The target is a DUF4333 domain-containing protein.

Target sequence: MMTNPARTRRIALGLAAAGSALALAACSGAEEPPATDAPDPVEEVVEEETAEAATEDFNQGPIPDAEPELDVSGLPPEPATDAPLGDRIAWEALEQVATFAKVNDPDATYECPEIAGEEGESATCTVTFLGEPFEYTITIESSGILINYQAELHDGPLIREVVEDSLRASENTEYVLCDMDADLVRGETDTDAPFTCQSLDEESGTVSEHTLSISMYGAFSFFPV

Starting minibinder sequence: GPATKYAINRPPEHVDAIAERLREIAGPKGVLDDAQYDRAVAEAMDYIRANGYEDLTEEEARRLVVMVARLAGIKVNAKNAPVRR

Predicted structure:
């Protein structure tokens, strides 16, 4: 998996104030050896300057009214009830990957091998989504009027814009930045993502770092570092 | 972890029969409330068991009704209805 180096930024230190030198300069007649350099001042961070500089380091976007969700109208039509079982399950696999991603890919492909639907049968379906393959595994547990099966999506696509919008909603801020090596990163379900995200609270200037995980159902959880 | 999923396995005539009955129960509103949903499940269980699927569980019948309602364009607005997840 791609490495996600922690993005650290030191807040510029505030400038040491020398505003009272005015009166003392009038009183000092002593000659001074050539001074090479004034000591570097300890900059006191000016709230306005710090806020402006900090916001430039983040991806700004509107705070969503609700957490991002998949627009299900963007999915292809669900197969008919009498379509081959493999075709019906493949569509479920696409829906699962798209739900994880919270975006649609009209060019996605989805396929399962032939599935007889017999108890104990296992199959691996493949969804190619935004150019990446994802596997959806199933095991048939029983076969009556309904086929009861277990299904699992082990990983799915984490989309930068979606993750960042989710964090904006969670932290109530426009300013976020996820340390992702690409706009799409694979994320294992219910496992910490291989990157962290930062959020900026404009009022305080505080930068918070978050780990995150996503459930098999697409629910994000953000945790402070 | 894995999720439990369902797919309709058996012949279209049983699905069609249940769908027609759901339309009758839902009436012109096209919605099953709590009482209507419970009735639909009981009737589907009786029908399917009578047609050779004696081991159908109530959970399976509840899922079947939701799936067939969706195919029939009938909304299920009932607290006991399973979610698709």
């Amino acid at each position: 998996m791609m490495t996600n180096p922690a993005r650290t930024r030191r807040i510029a230190l505030g400038l040491a104030a020398a505003g009272s030198a005015l009166a003392l300069a009038a009183c000092s007649g002593a000659e001074e050896p050539p001074a090479t350099d004034a000591p570097d001042p300890v900059e006191e961070v000016v709230e306005e300057e710090t806020a402006e500089a900090a916001t430039e380091d983040f991806n700004q976007g509107p705070i969503p009214d609700a957490e991002p969700e998949l627009d299900v109208s963007g999915l292809p039509p669900e197969p008919a009830t009498d379509a081959p079982l493999g075709d019906r399950i493949a569509w479920e696999a696409l829906e699962q990957v798209a739900t994880f991603a919270k975006v649609n890919d009209p060019d996605a492909t989805y396929e399962c091998p032939e599935i007889a639907g017999e108890e104990g049968e296992s199959a691996t379906c493949t969804v190619t989504f935004l150019g990446e393959p994802f596997e959806y595994t199933i095991t048939i547990e029983s076969s009556g009027i309904l086929i009861n099966y277990q299904a699992e999506l082990h990983d799915g696509p984490l989309i930068r814009e979606v993750v960042e919008d989710s964090l904006r909603a969670s932290e109530n801020t426009e300013y976020v930045l996820c340390d992702m090596d690409a706009d799409l990163v694979r994320g294992e379900t219910d496992t910490d993502a291989p990157f962290t995200c930062q959020s900026l609270d404009e009022e305080s200037g505080t930068v918070s770092e978050h780990t995150l995980s996503i459930s098999m159902y697409g629910a994000f959880s953000f945790f402070p570092v | 972890g894995p999720a439990t999923k369902y797919a309709i396995n058996r012949p279209p005539e049983h699905v069609d029969a249940i769908a027609e009955r759901l339309r009758e129960i839902a009436g012109p509103k096209g919605v099953l409330d709590d009482a209507q949903y419970d009735r639909a499940v009981a009737e589907a269980m009786d029908y399917i068991r009578a047609n050779g699927y004696e081991d159908l569980t109530e959970e399976e019948a509840r899922r079947l009704v939701v799936m067939v309602a969706r195919l029939a364009g009938i909304k299920v607005n009932a607290k006991n209805a399973p979610v698709r997840r």

All structures and binding outcomes here are predicted, not measured.

## A3L

For the A3L variant, predicted affinity stays about level with that of the starting design, which remains the current lead. Binder Ala3, in strand 1, makes a backbone hydrogen bond with target Ala151. Leucine keeps it and also reaches target Met216 and Tyr217, but the added nonpolar contact brings no clear benefit.

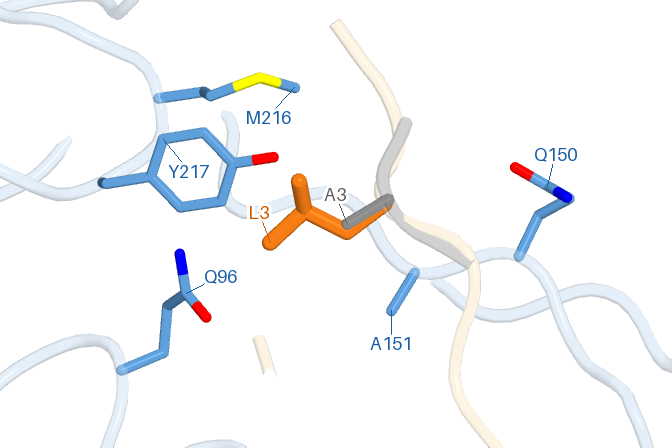
A3L, with the old side chain in gray, the new one in orange, and target residues including Ala151, Met216 and Tyr217 in blue. Each close-up shows one of several predicted models, with close polar atoms joined by dashes; the description keeps to bonds found in a majority of the models.

## L56K

The computed binding call for L56K is a loss. Binder Leu56, in a loop, only grazes target Ile145. Lysine instead hydrogen-bonds to the backbone of target Ser143, while binder Ile48 loses contact with Ile145. A charge may be unwelcome beside this hydrophobic contact.

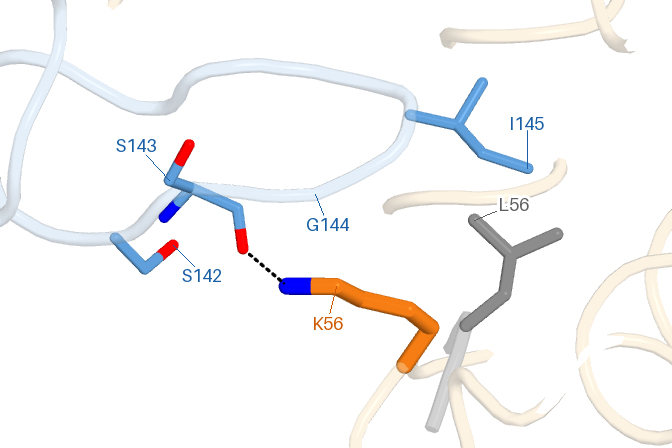
L56K beside target Ser143, Gly144 and Ile145.

## A7L/L64D

The binder carrying A7L/L64D is predicted to outperform the current lead, and replaces it. In binder strand 1, Leu7 keeps alanine's backbone pairing with target Ile147 and adds packing against target Arg88, Ile89, Glu92 and Tyr149. In binder helix 3, Asp64 retains leucine's contact with target Ile145 but not with Leu146. The extra burial at position 7 plausibly drives the gain, though neither substitution is tested alone.

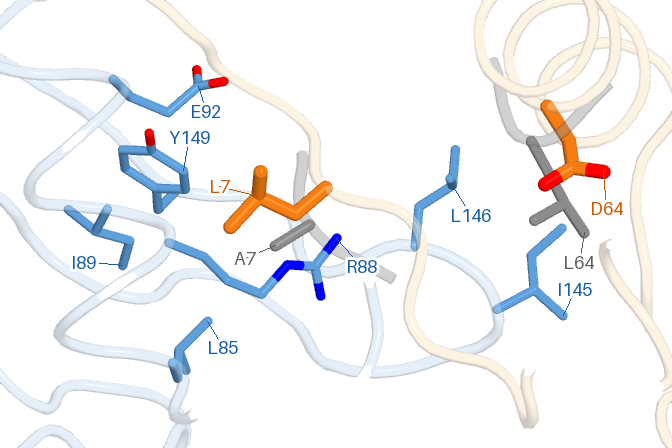
A7L/L64D with target Arg88, Ile89, Glu92, Ile145, Leu146 and Tyr149.

## I48L

The I48L variant is expected to bind far less tightly than the current lead. Ile48, in binder helix 2, rests against target Ile145, whereas the leucine variant cannot be placed reliably on the target. The two side chains are equal in size, so the position of the branch may matter, for this contact or for the binder's fold.

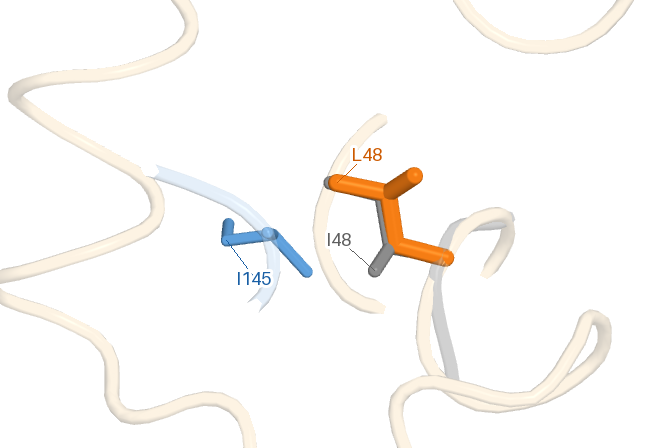
I48L near target Ile145, with the variant laid onto the earlier design's pose.

## P12A

There is reason to expect that P12A makes binding much weaker. Pro12, in binder helix 1, lies against target Asp82, and alanine holds no consistent contact with the target. The proline ring probably supplies both a packing surface and a backbone restraint that alanine lacks.

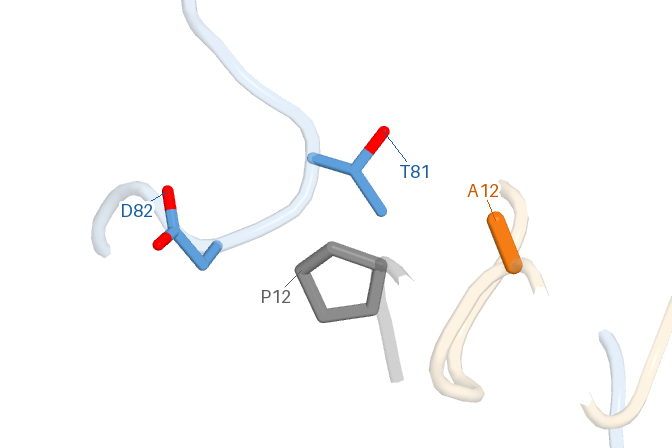
P12A near target Thr81 and Asp82.

## Y6Q

For the Y6Q variant, predicted affinity falls sharply relative to the current lead. Tyr6, in binder strand 1, lies across target Leu146 and Asn148. Glutamine hydrogen-bonds to Asn148 but gives up Leu146, and binder Pro12 and Tyr53 lose their contacts with target Asp82 and Ile145, respectively. A flexible amide seems a poor replacement for a broad ring over the target strand.

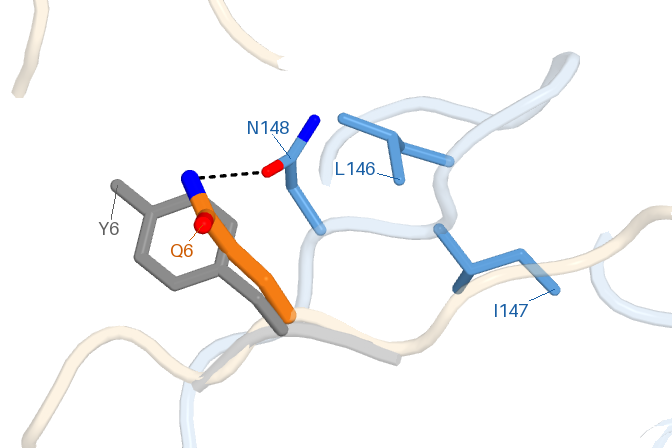
Y6Q against target Leu146, Ile147 and Asn148.

## G1K/I8T

The computed call for G1K/I8T is a large loss of binding. At the binder's N-terminus, lysine forfeits the backbone hydrogen bond from Gly1 to target Asp190 and only brushes the surface. In binder strand 1, Thr8 keeps isoleucine's backbone bond to target Arg88 and adds a side-chain bond to it. The pose shifts, however, and binder Leu7 comes away from target Ile89. Either substitution could be responsible.

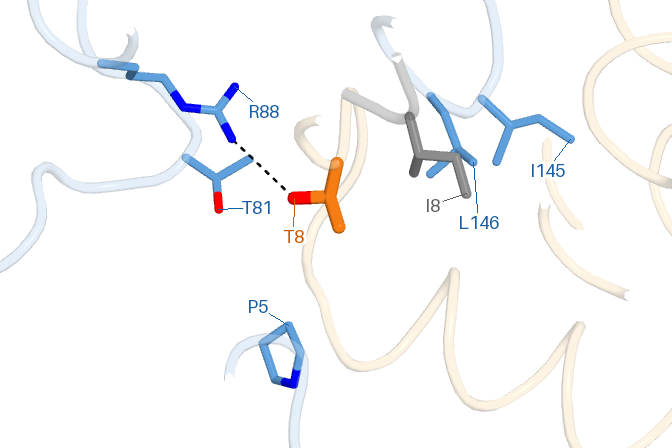
I8T near target Thr81, Arg88 and Leu146, with the old binder laid onto the new pose.

## N9L

The N9L variant is expected to bind much less tightly than the current lead. Binder Asn9, in the loop after strand 1, hydrogen-bonds to target Ser143 and the Gly144 backbone, and nestles against Leu146 and Ile147. Leucine preserves only the backbone pairing with target Ile145. Its side chain cannot form hydrogen bonds, which likely makes it a poor partner for this target loop.

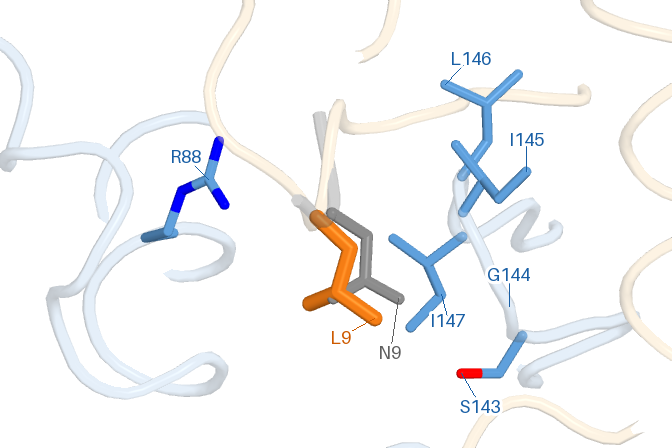
N9L beside target Ser143, Gly144, Ile145, Leu146 and Ile147.

## P2R/N9S

With P2R/N9S, the binder is predicted to fall far short of the current lead. Both are loop positions: binder Pro2 rests on target Glu152, and binder Asn9 bonds to target Ser143 and Gly144. The variant yields no dependable bound arrangement. Serine may be too short to replace asparagine's bonds, but its effect cannot be separated from that of the arginine.

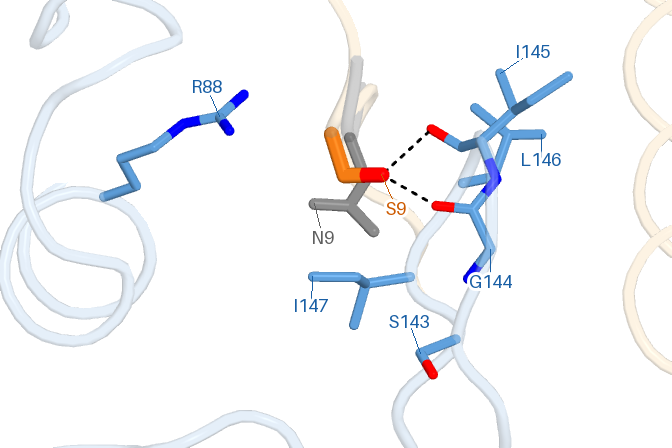
N9S with target Ser143, Gly144 and Ile145.

## R70K

R70K can be expected to weaken binding greatly. Arg70, in binder helix 3, forms a salt bridge with target Glu78. Lysine finds no lasting partner, and binder Tyr53 and Leu56 also lose contact with target Ile145. Since the charge is unchanged, arginine's longer reach and forked hydrogen-bonding group are probably what count.

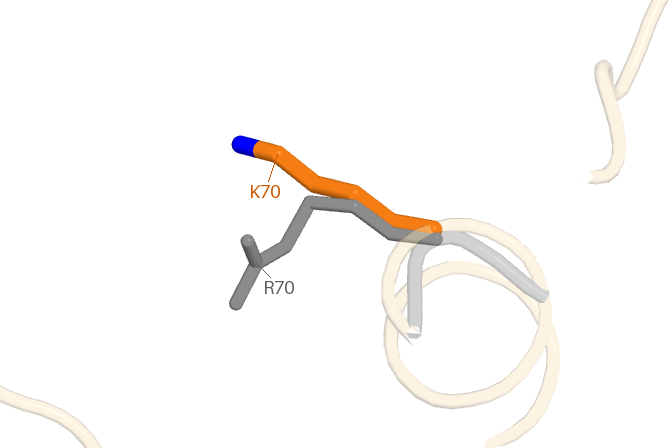
R70K, with the old binder laid onto the new pose and no target residue close enough to draw.

## D64V

For the D64V variant, predicted affinity rises, making it the current lead, with Leu7 retained. Asp64, in binder helix 3, touches target Ile145, whereas valine settles on target Leu146. Binder Met67 joins it there, and the backbone of binder Arg10 gains a hydrogen bond to target Thr81. A nonpolar side chain likely spares the cost of shielding a carboxylate from water against this hydrophobic surface.

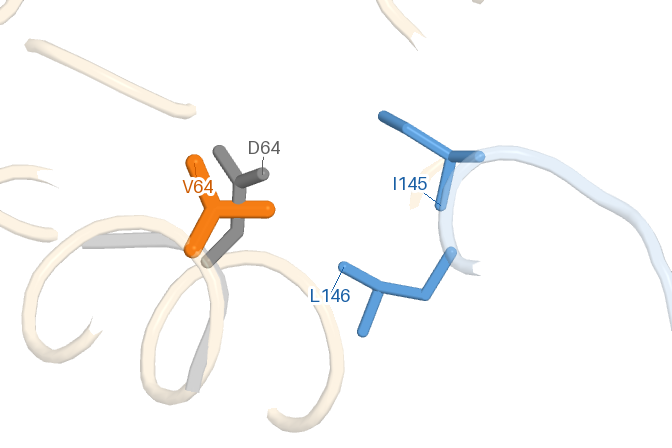
D64V against target Ile145 and Leu146.

## V15H

The modelled outcome for V15H is a large loss of binding. Val15, in binder helix 1, sits against target Thr81, which histidine scarcely contacts. Nearby, binder Arg10 loses its hold on target Thr81 and Ile145, and binder Pro12 leaves target Asp82. The larger, more polar ring appears to unsettle this whole patch.

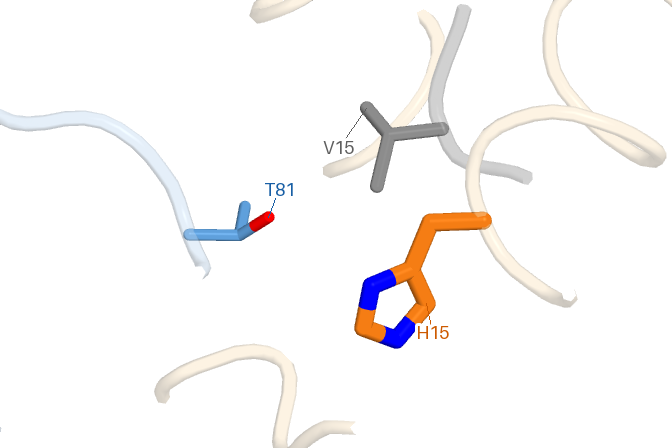
V15H near target Thr81.

## L7V

The binder carrying L7V is predicted to underperform the current lead by a wide margin. Valine keeps strand 1 paired with target Ile147 and touches that residue and Tyr149, but loses leucine's contacts with Arg88, Ile89 and Glu92 on the target helix. It seems too short to span strand and helix, which supports a role for Leu7 in the earlier double substitution.

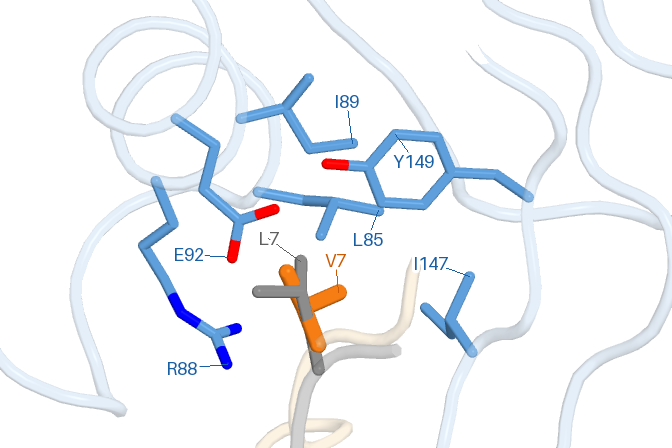
L7V among target Arg88, Ile89, Glu92, Ile147 and Tyr149.

## L56V

The L56V variant is expected to bind more tightly than the current lead and takes its place, carrying Leu7 and Val64 forward. In the previous lead, binder loop residue Leu56 leans on target Ile145. Valine has no persistent target contact, and binder Met67 also leaves target Leu146. The contacts do not explain this gain.

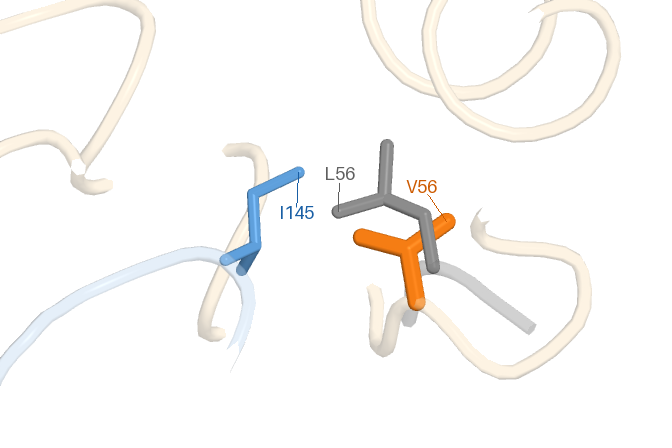
L56V near target Ile145.

## A3W/R10N

There is reason to expect much weaker binding with A3W/R10N. In binder strand 1, Trp3 keeps alanine's contacts and adds packing against target Gln96 and Ala151, while binder Lys5 trades its hydrogen bond to Gln96 for a salt bridge with target Glu92. In the following loop, binder Asn10 keeps the backbone bond to target Thr81 but loses arginine's contact with Ile145. Crowding by tryptophan, the shorter reach of asparagine, or both could account for the drop.

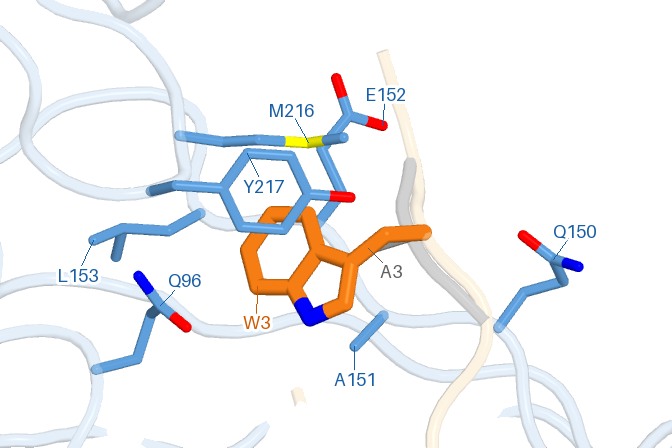
A3W among target Gln96, Ala151, Met216 and Tyr217.

## L7W

For the L7W variant, predicted affinity drops far below that of the current lead. Binder Leu7 fits between the target helix and Tyr149, but with tryptophan no reliable complex emerges. The double ring is probably too bulky, and together with L7V this suggests a narrow size window.

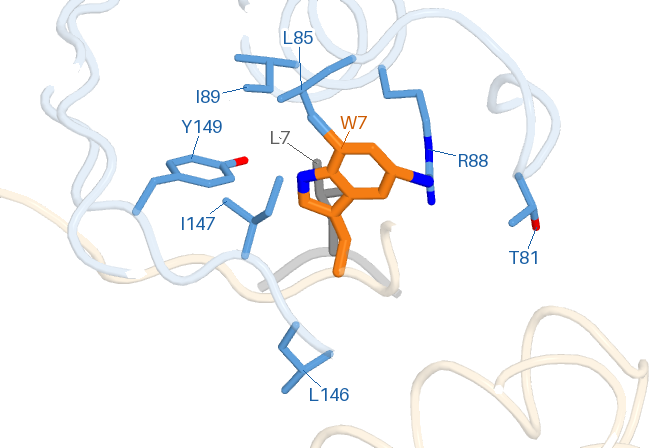
L7W with target Leu85, Arg88, Ile89, Ile147 and Tyr149.

## P12H

The computed binding call for P12H is a large loss. Where binder Pro12 sits against target Asp82, histidine only skims Thr81 and Asp82, and binder Arg10 loses its backbone bond to Thr81. Both a smaller and a larger replacement fare poorly, pointing to proline's particular geometry in helix 1.

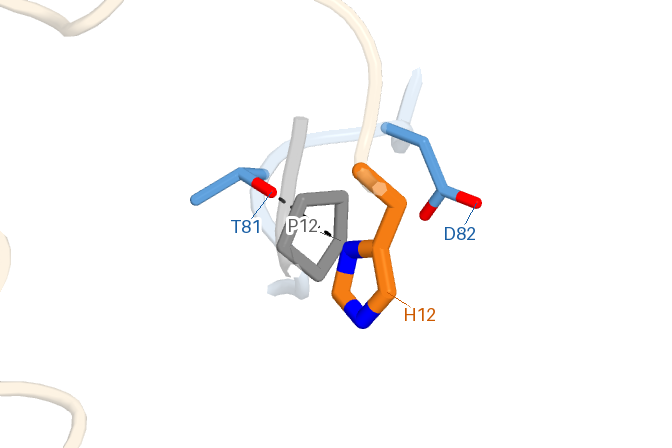
P12H beside target Thr81 and Asp82.

## P2F

Carrying P2F, the binder is predicted to underperform the current lead. In the binder's N-terminal loop, phenylalanine keeps proline's contact with target Glu152 and adds Gln150. The backbone of binder Gly1 switches from target Asp190 to Leu153 and Thr189. Losing proline's restraint on the terminus may cost more than the extra contact returns.

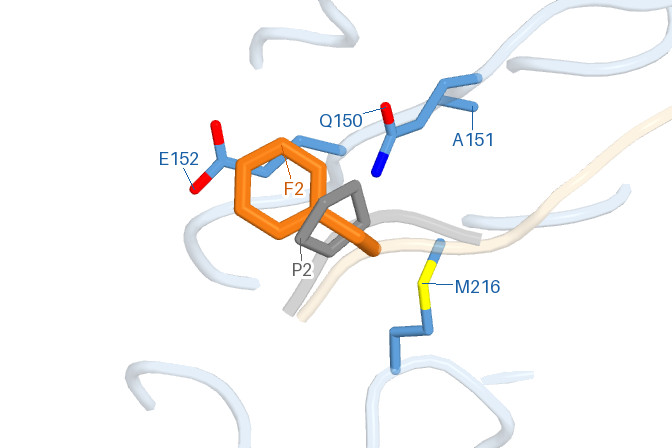
P2F near target Gln150, Ala151 and Glu152.

## The resulting design

The best design overall is the L56V variant, which differs from the start by A7L/L56V/L64V. It is predicted to bind far better than the starting design, and its interface is modelled with confidence.

Final sequence: GPATKYLINRPPEHVDAIAERLREIAGPKGVLDDAQYDRAVAEAMDYIRANGYEDVTEEEARRVVVMVARLAGIKVNAKNAPVRR

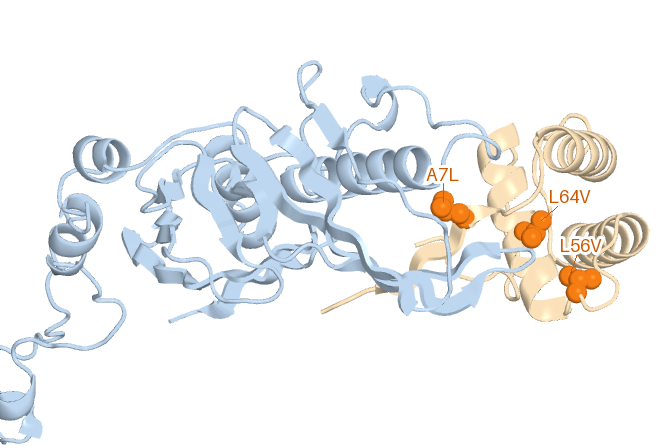
The final complex, with the target in pale blue, the binder in pale orange and the side chains that differ from the start as orange spheres.

## What the predictions favor

The predictions favor a binder strand whose backbone pairs with target Ala151, Tyr149, Ile147 and Ile145 through positions 3, 5, 7 and 9. Along it, binder position 7 needs a leucine-sized hydrophobic side chain that reaches the target helix, since valine and tryptophan both fare badly. Tyrosine is preferred at position 6, over target Leu146 and Asn148, and asparagine at position 9, bonding to the target loop at Gly144.

Around target Ile145 and Leu146, the favored binder residues are nonpolar: Ile48, Val64 and, without a steady contact of its own, Val56. Lysine at 56 and aspartate at 64 do less well. Toward target Glu78, Thr81 and Asp82, the predictions favor keeping binder Arg70, Val15 and Pro12, respectively.

They argue against replacing the binder's prolines at 2 and 12, and against assuming that conservative substitutions such as I48L and R70K are safe. Adding bulk near the binder's N-terminus just to gain contacts is also best avoided, as no variant with a larger side chain at positions 1 to 3 improves predicted binding.